Target, a bacterial CdiA-CT RNAse A domain-containing protein from Myxococcota (possibly a single domain of it): MTGLLHPQVTLAEPAVRLPPGTREAPDGSFVSGRGLRDSTDFIAKELGRRGIATQQIGPYRIRGTEITRFVSEQNTTPWLAIHVLRAGGKTLIFFVARPKA

Starting antibody Fv: VH: EVQLVESGAEVKKPGASVKVSCKASGYTFSSHGIHWVRQAPGQRLEWMGWIGRISSSTKYSQKFQDRVTITRDTSASTAYMELSSLRSEDTAIYYCARVEYAFLLDLFRVNYVYLAYWGQGTLVTVSS VL: QSALTQPASVSGSPGQSITISCTGTSSDVGNLRGVSWFQQHPGKAPKLMLYDVSKRPSGVSSRFSGSKSGNTASLTISGLQAEDEADYYCSSSSSDTPVVFGGGTKLTVL

The site combined a loop near the target's N-terminus, including T10 to P14, with the turn from E24 to G28 and strand residues such as F30, I67, H83 and V96. The antibody initially met it mostly through CDR-H2 and CDR-H3. Binder residues carry H: (heavy chain) or L: (light chain), target residues have no prefix, and numbering is sequential along each chain. All structures and binding outcomes here were computed, not measured.

## Variant 1: CDR-H2

H:I54→Y made the antibody far more likely to bind, by the model. Isoleucine had packed against E13, P14 and F30. Tyrosine kept those contacts and added a hydrogen bond from its backbone to E24, while H:R53 gained one to the G28 backbone. A broad ring probably suited the proline and phenylalanine surfaces better. This became the best design so far.

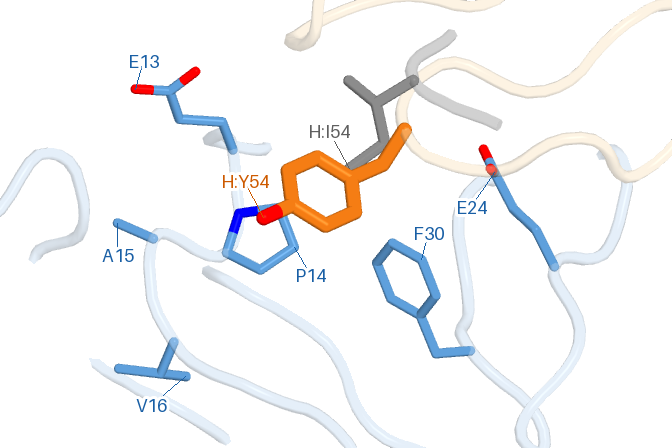
H:I54→Y beside E13, P14, E24 and F30, with the old side chain gray, the new one orange and target residues blue. The close-ups each come from a single predicted structure, whose polar contacts are dashed; the text follows the consensus of the predictions, so the two can differ.

## Variant 2: CDR-H3

With H:V113→Y, the model rated binding far less likely. Valine had only grazed P26 and D27, whereas tyrosine pressed against both. The pose shifted, and L:P98 lost P26 as L:D96 formed salt bridges with R23 and K90. The added bulk may have displaced a better arrangement, and valine stayed.

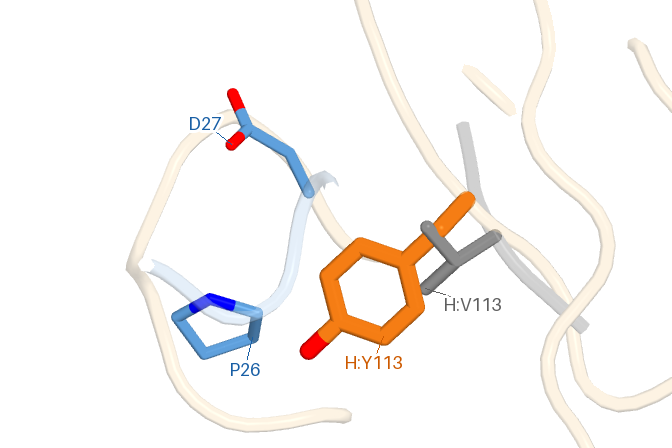
H:V113→Y beside P26 and D27.

## Variant 3: CDR-H3

H:F108→L/H:V113→Y was also far less likely to bind, by the model. H:F108 had lain against I62, I67, R69 and H83, with a backbone hydrogen bond to H83. Leucine kept the isoleucines and reached Y60 but lost R69 and H83. H:Y113 again met P26 and D27, and the pose shifted. Since that tyrosine alone had been costly, leucine's share was unclear. Neither was kept.

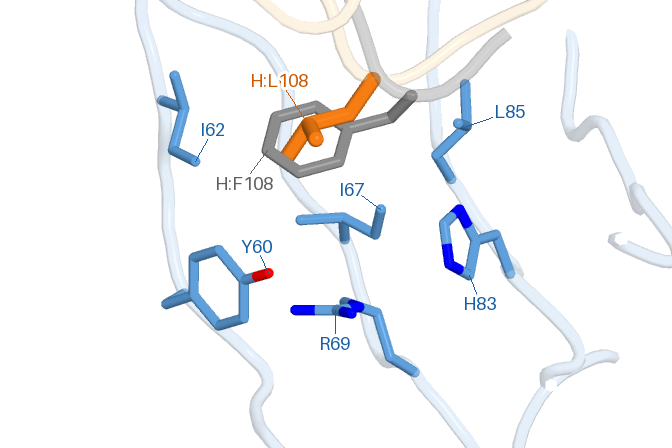
H:F108→L among Y60, I62, I67, R69 and H83.

## Variant 4: CDR-H1 and CDR-H2

H:T28→N/H:W50→M/H:G52→N lowered the modelled likelihood of binding. Tryptophan had covered E24, A25 and P26, but the narrower methionine reached only P26. H:N52 bonded to the E24 backbone, and H:N28 lost threonine's faint touch on E13. The pose moved, taking H:R53 away from G28 and F30. Lost aromatic surface or crowding at the former glycine could have been responsible. All three changes were dropped.

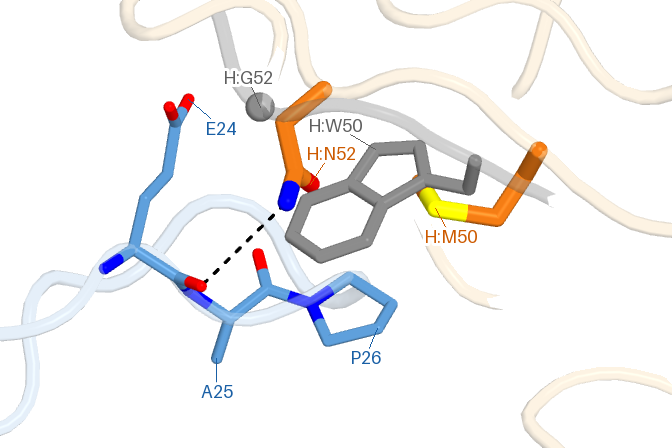
H:W50→M/H:G52→N beside E24, A25 and P26.

## Variant 5: CDR-H1 and CDR-H3

The model judged H:H32→R/H:N111→D/H:V113→Y more likely to bind. Histidine had made no steady contact, while the longer arginine hydrogen-bonded to T10 and the L11 backbone. Position H:111 had no stable partner before or after, and H:Y113 packed on P26 and D27. Elsewhere, H:E100 bonded to T10 and H:Y54 to the V16 backbone. Arginine's reach was a plausible cause, though it was never tested alone. All three changes were carried forward.

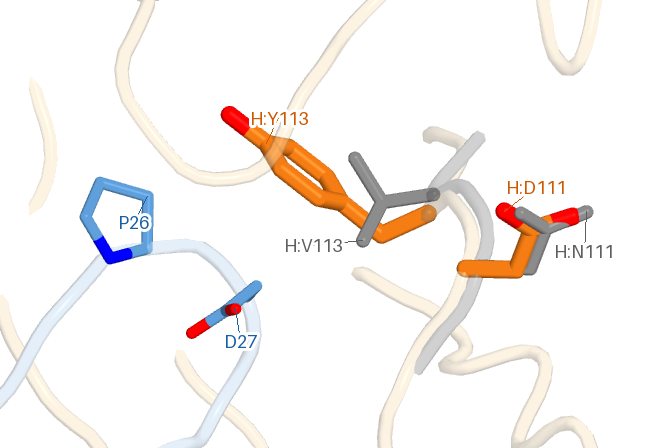
H:N111→D/H:V113→Y with P26 and D27.

## Variant 6: CDR-H3

Binding became far less likely, by the model, after H:F108→M/H:Y114→R. Methionine retained phenylalanine's contacts with I62, I67 and H83 and added R69. H:R114 lost tyrosine's marginal contact with Q8, and H:Y54 lost its bond to V16. A flexible chain may have filled the hydrophobic patch less well than a ring, but the two changes could not be separated. Both were discarded.

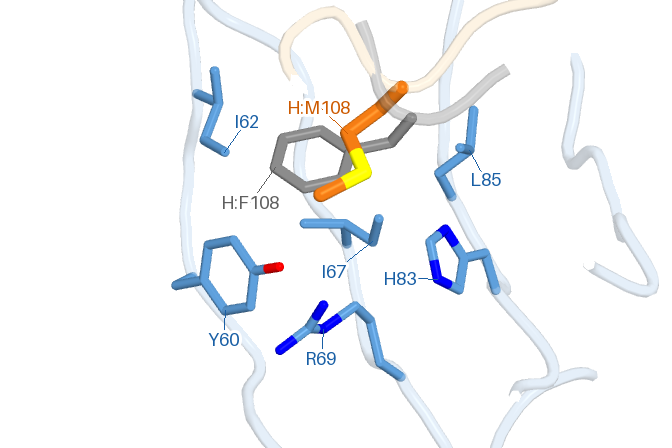
H:F108→M among I62, I67, R69 and H83.

## Variant 7: CDR-H2

H:W50→R/H:R53→H left the antibody far less likely to bind, and the model could not place it reliably. Previously, H:W50 had covered E24 to P26, while H:R53 had packed on L11 and F30 and bonded to the A12 and G28 backbones. Histidine was probably too short to span those sites, and arginine at H:50 lacked tryptophan's broad face. The original pair stayed.

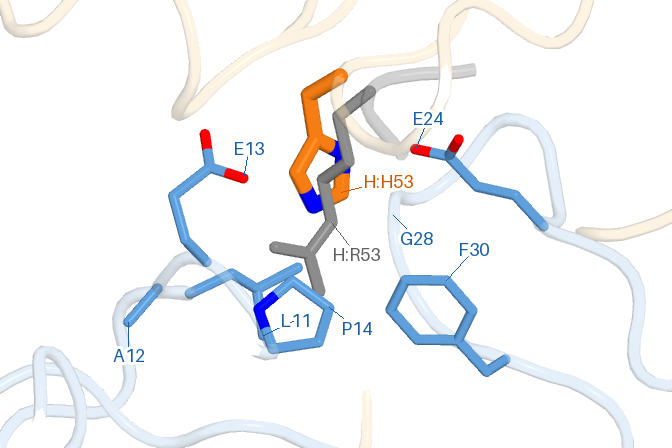
H:R53→H with L11, A12, E24, G28 and F30.

## Variant 8: CDR-H2 and CDR-H3

For H:Y54→F/H:L105→A, the predicted chance of binding fell sharply. Lacking the hydroxyl, phenylalanine could not bond to the V16 backbone. It kept P14 and F30 but lost L18 and the bond to E24. Alanine gave up leucine's packing on V9, and the backbone bonds from H:Y101 to T10 and H:F103 to V9 disappeared. Either change could have loosened the hold on the N-terminal loop, and neither was retained.

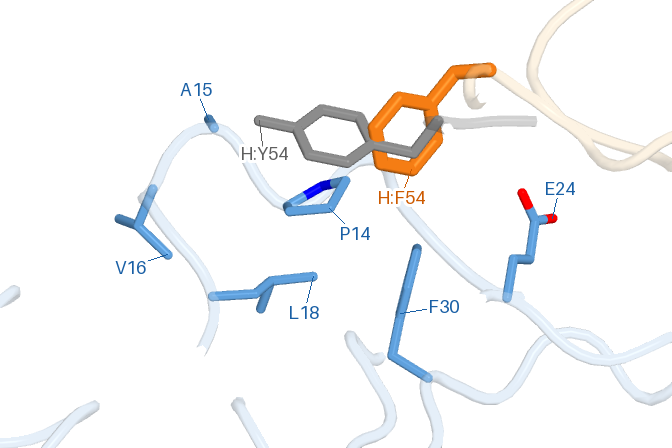
H:Y54→F beside P14, V16, L18 and F30.

## Variant 9: CDR-H3

H:R109→F was far less likely to bind, according to the model. Arginine had packed on F94. Phenylalanine touched both F94 and L85, but H:F103 lost its own contact with F94. The extra hydrophobic contact brought no net benefit, and arginine remained.

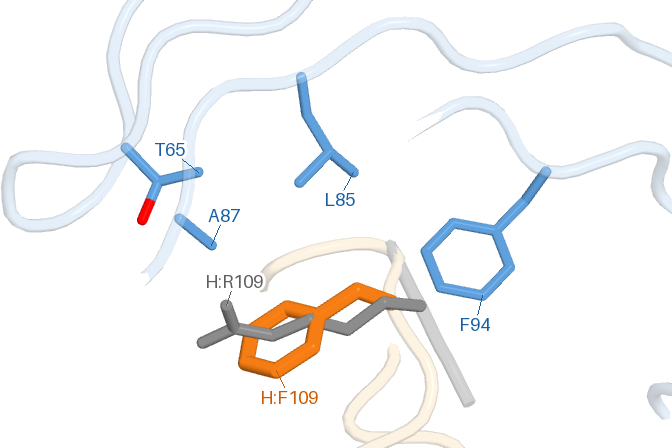
H:R109→F beside L85 and F94.

## Variant 10: CDR-H3

H:R109→Y likewise made modelled binding far less likely. Tyrosine also added L85 to the F94 contact, while H:F108 lost H83 and H:T28 lost E13. Both rings had thus disturbed neighboring packing, suggesting that this position needed arginine's flexibility or charge, although the contacts did not settle why. The change was dropped.

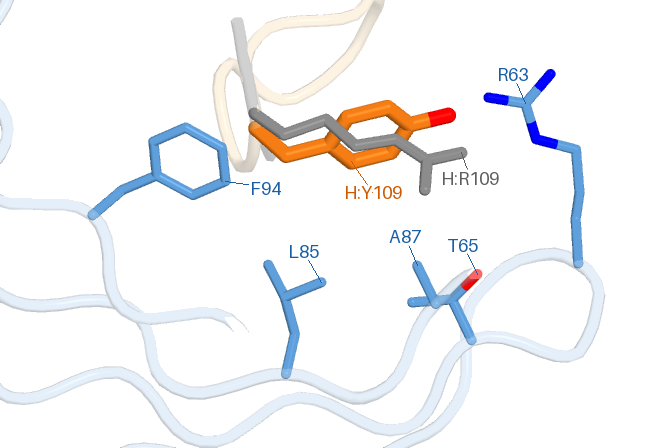
H:R109→Y beside L85 and F94.

## Variant 11: CDR-H3

By the model, H:Y113→N/H:Y114→I was far less likely to bind. No reliable pose emerged. H:Y113 had rested on P26 and D27, and H:Y114 had only brushed Q8, so these modest contacts hardly explained the size of the drop. The changes may have disturbed the base of the binder loop. Both tyrosines stayed.

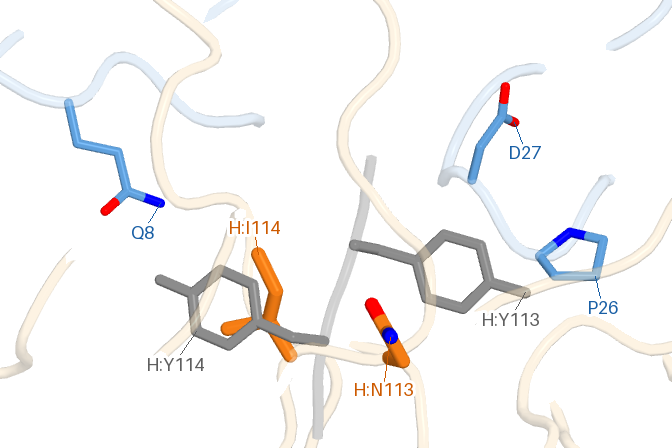
H:Y113→N/H:Y114→I with Q8, P26 and D27, the variant laid onto the earlier design's pose.

## Variant 12: CDR-H3

H:L104→S/H:Y113→V raised the likelihood of binding, by the model. Leucine had lacked a steady partner, and the small, polar serine lightly touched H6, P7 and Q8. The restored valine only skimmed P26 and D27, where tyrosine had packed. H:S30 gained packing on E13, and H:Y54 on E13 and A15. Removing bulk may have let the loops settle, consistent with variant 2, though serine could also have contributed. This became the best design so far.

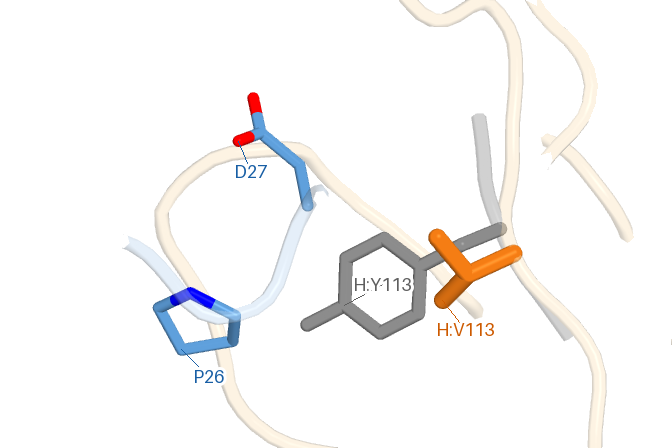
H:Y113→V beside P26 and D27.

## Variant 13: CDR-L3

L:S94→A left the antibody about as likely to bind, by the model. Neither side chain made steady contact with the target, so the hydroxyl apparently mattered little. Serine was retained.

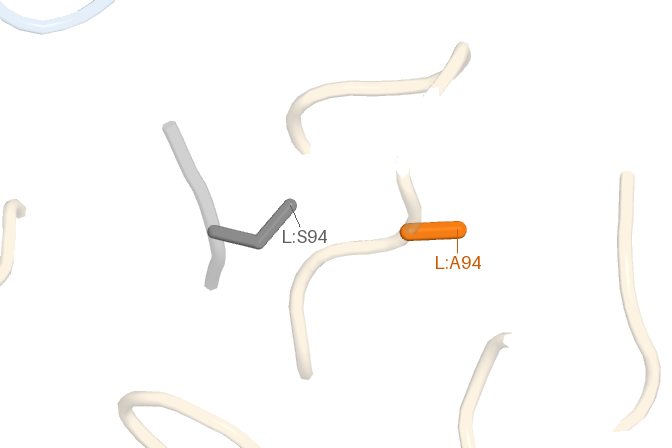
L:S94→A, the old binder laid onto the new pose, with no target residue close enough to draw.

## Variant 14: CDR-H2 and CDR-H3

The model found H:Y54→I/H:V110→Y far less likely to bind. Isoleucine held E24 and F30 but lost tyrosine's contacts from E13 through V16. H:Y110 kept valine's contact with D27 but lost F94. The pose shifted, and H:R32 lost its bonds to T10 and L11. Variant 1 pointed to the missing H:54 tyrosine as a likely cause, though bulk at H:110 may have added to it. Neither change was kept.

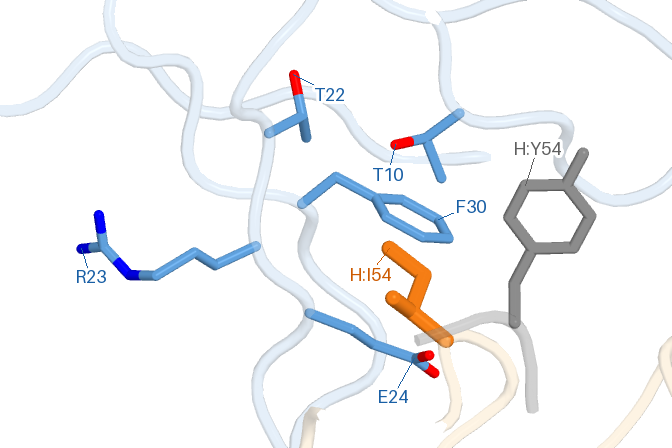
H:Y54→I with E24 and F30, the old binder laid onto the new pose.

## Variant 15: CDR-H3

H:F103→L made binding less likely in the model. Leucine preserved the backbone bond to V9 and packing on V9, L11 and V96, but lost phenylalanine's contacts with H83 and F94. H:L105 also came away from P7. The larger ring apparently bridged the target's loop and strands better, and it stayed.

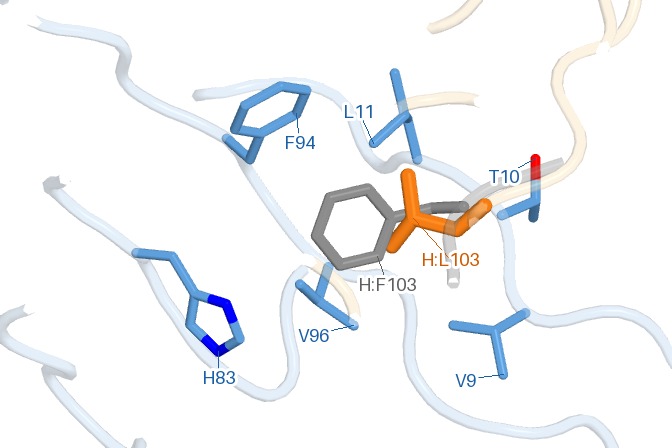
H:F103→L among V9, L11, H83, F94 and V96.

## The resulting design

Variant 12 was the overall best, carrying H:H32→R/H:I54→Y/H:L104→S/H:N111→D. By the model, it was far more likely to bind than the starting antibody, and its interface was predicted with confidence.

Final sequence: VH: EVQLVESGAEVKKPGASVKVSCKASGYTFSSRGIHWVRQAPGQRLEWMGWIGRYSSSTKYSQKFQDRVTITRDTSASTAYMELSSLRSEDTAIYYCARVEYAFSLDLFRVDYVYLAYWGQGTLVTVSS VL: QSALTQPASVSGSPGQSITISCTGTSSDVGNLRGVSWFQQHPGKAPKLMLYDVSKRPSGVSSRFSGSKSGNTASLTISGLQAEDEADYYCSSSSSDTPVVFGGGTKLTVL

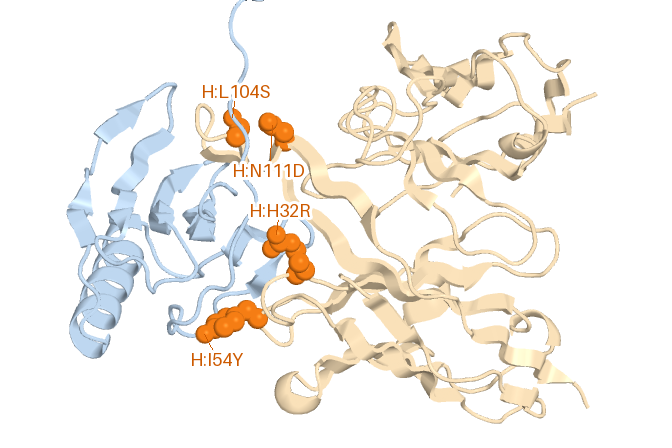
The whole final complex, with the target pale blue, the binder pale orange and side chains differing from the start as orange spheres.

## What the predictions favored

The predictions favored a heavy chain that gripped the target's N-terminal loop and covered the neighboring strands. Single changes supported tyrosine at H:54 against P14 and F30, phenylalanine at H:103 between V9, L11, H83 and F94, and arginine at H:109.

With less direct evidence, they favored long hydrogen-bond donors at H:32 for T10 and L11 and at H:53 for A12, E24 and G28. Aromatic faces appeared to suit H:50 over P26 and H:108 against I62, I67 and H83. Backbone bonds from H:101, H:103 and H:105 anchored the stretch from P7 to T10. H:S104 and H:D111, which ultimately bonded to Q8, were accepted only alongside other changes.

The predictions argued for avoiding rings at H:109, smaller aliphatic side chains at H:54 and H:103, and probably bulk at H:113. Added contacts often failed to improve predicted binding when existing ones were displaced.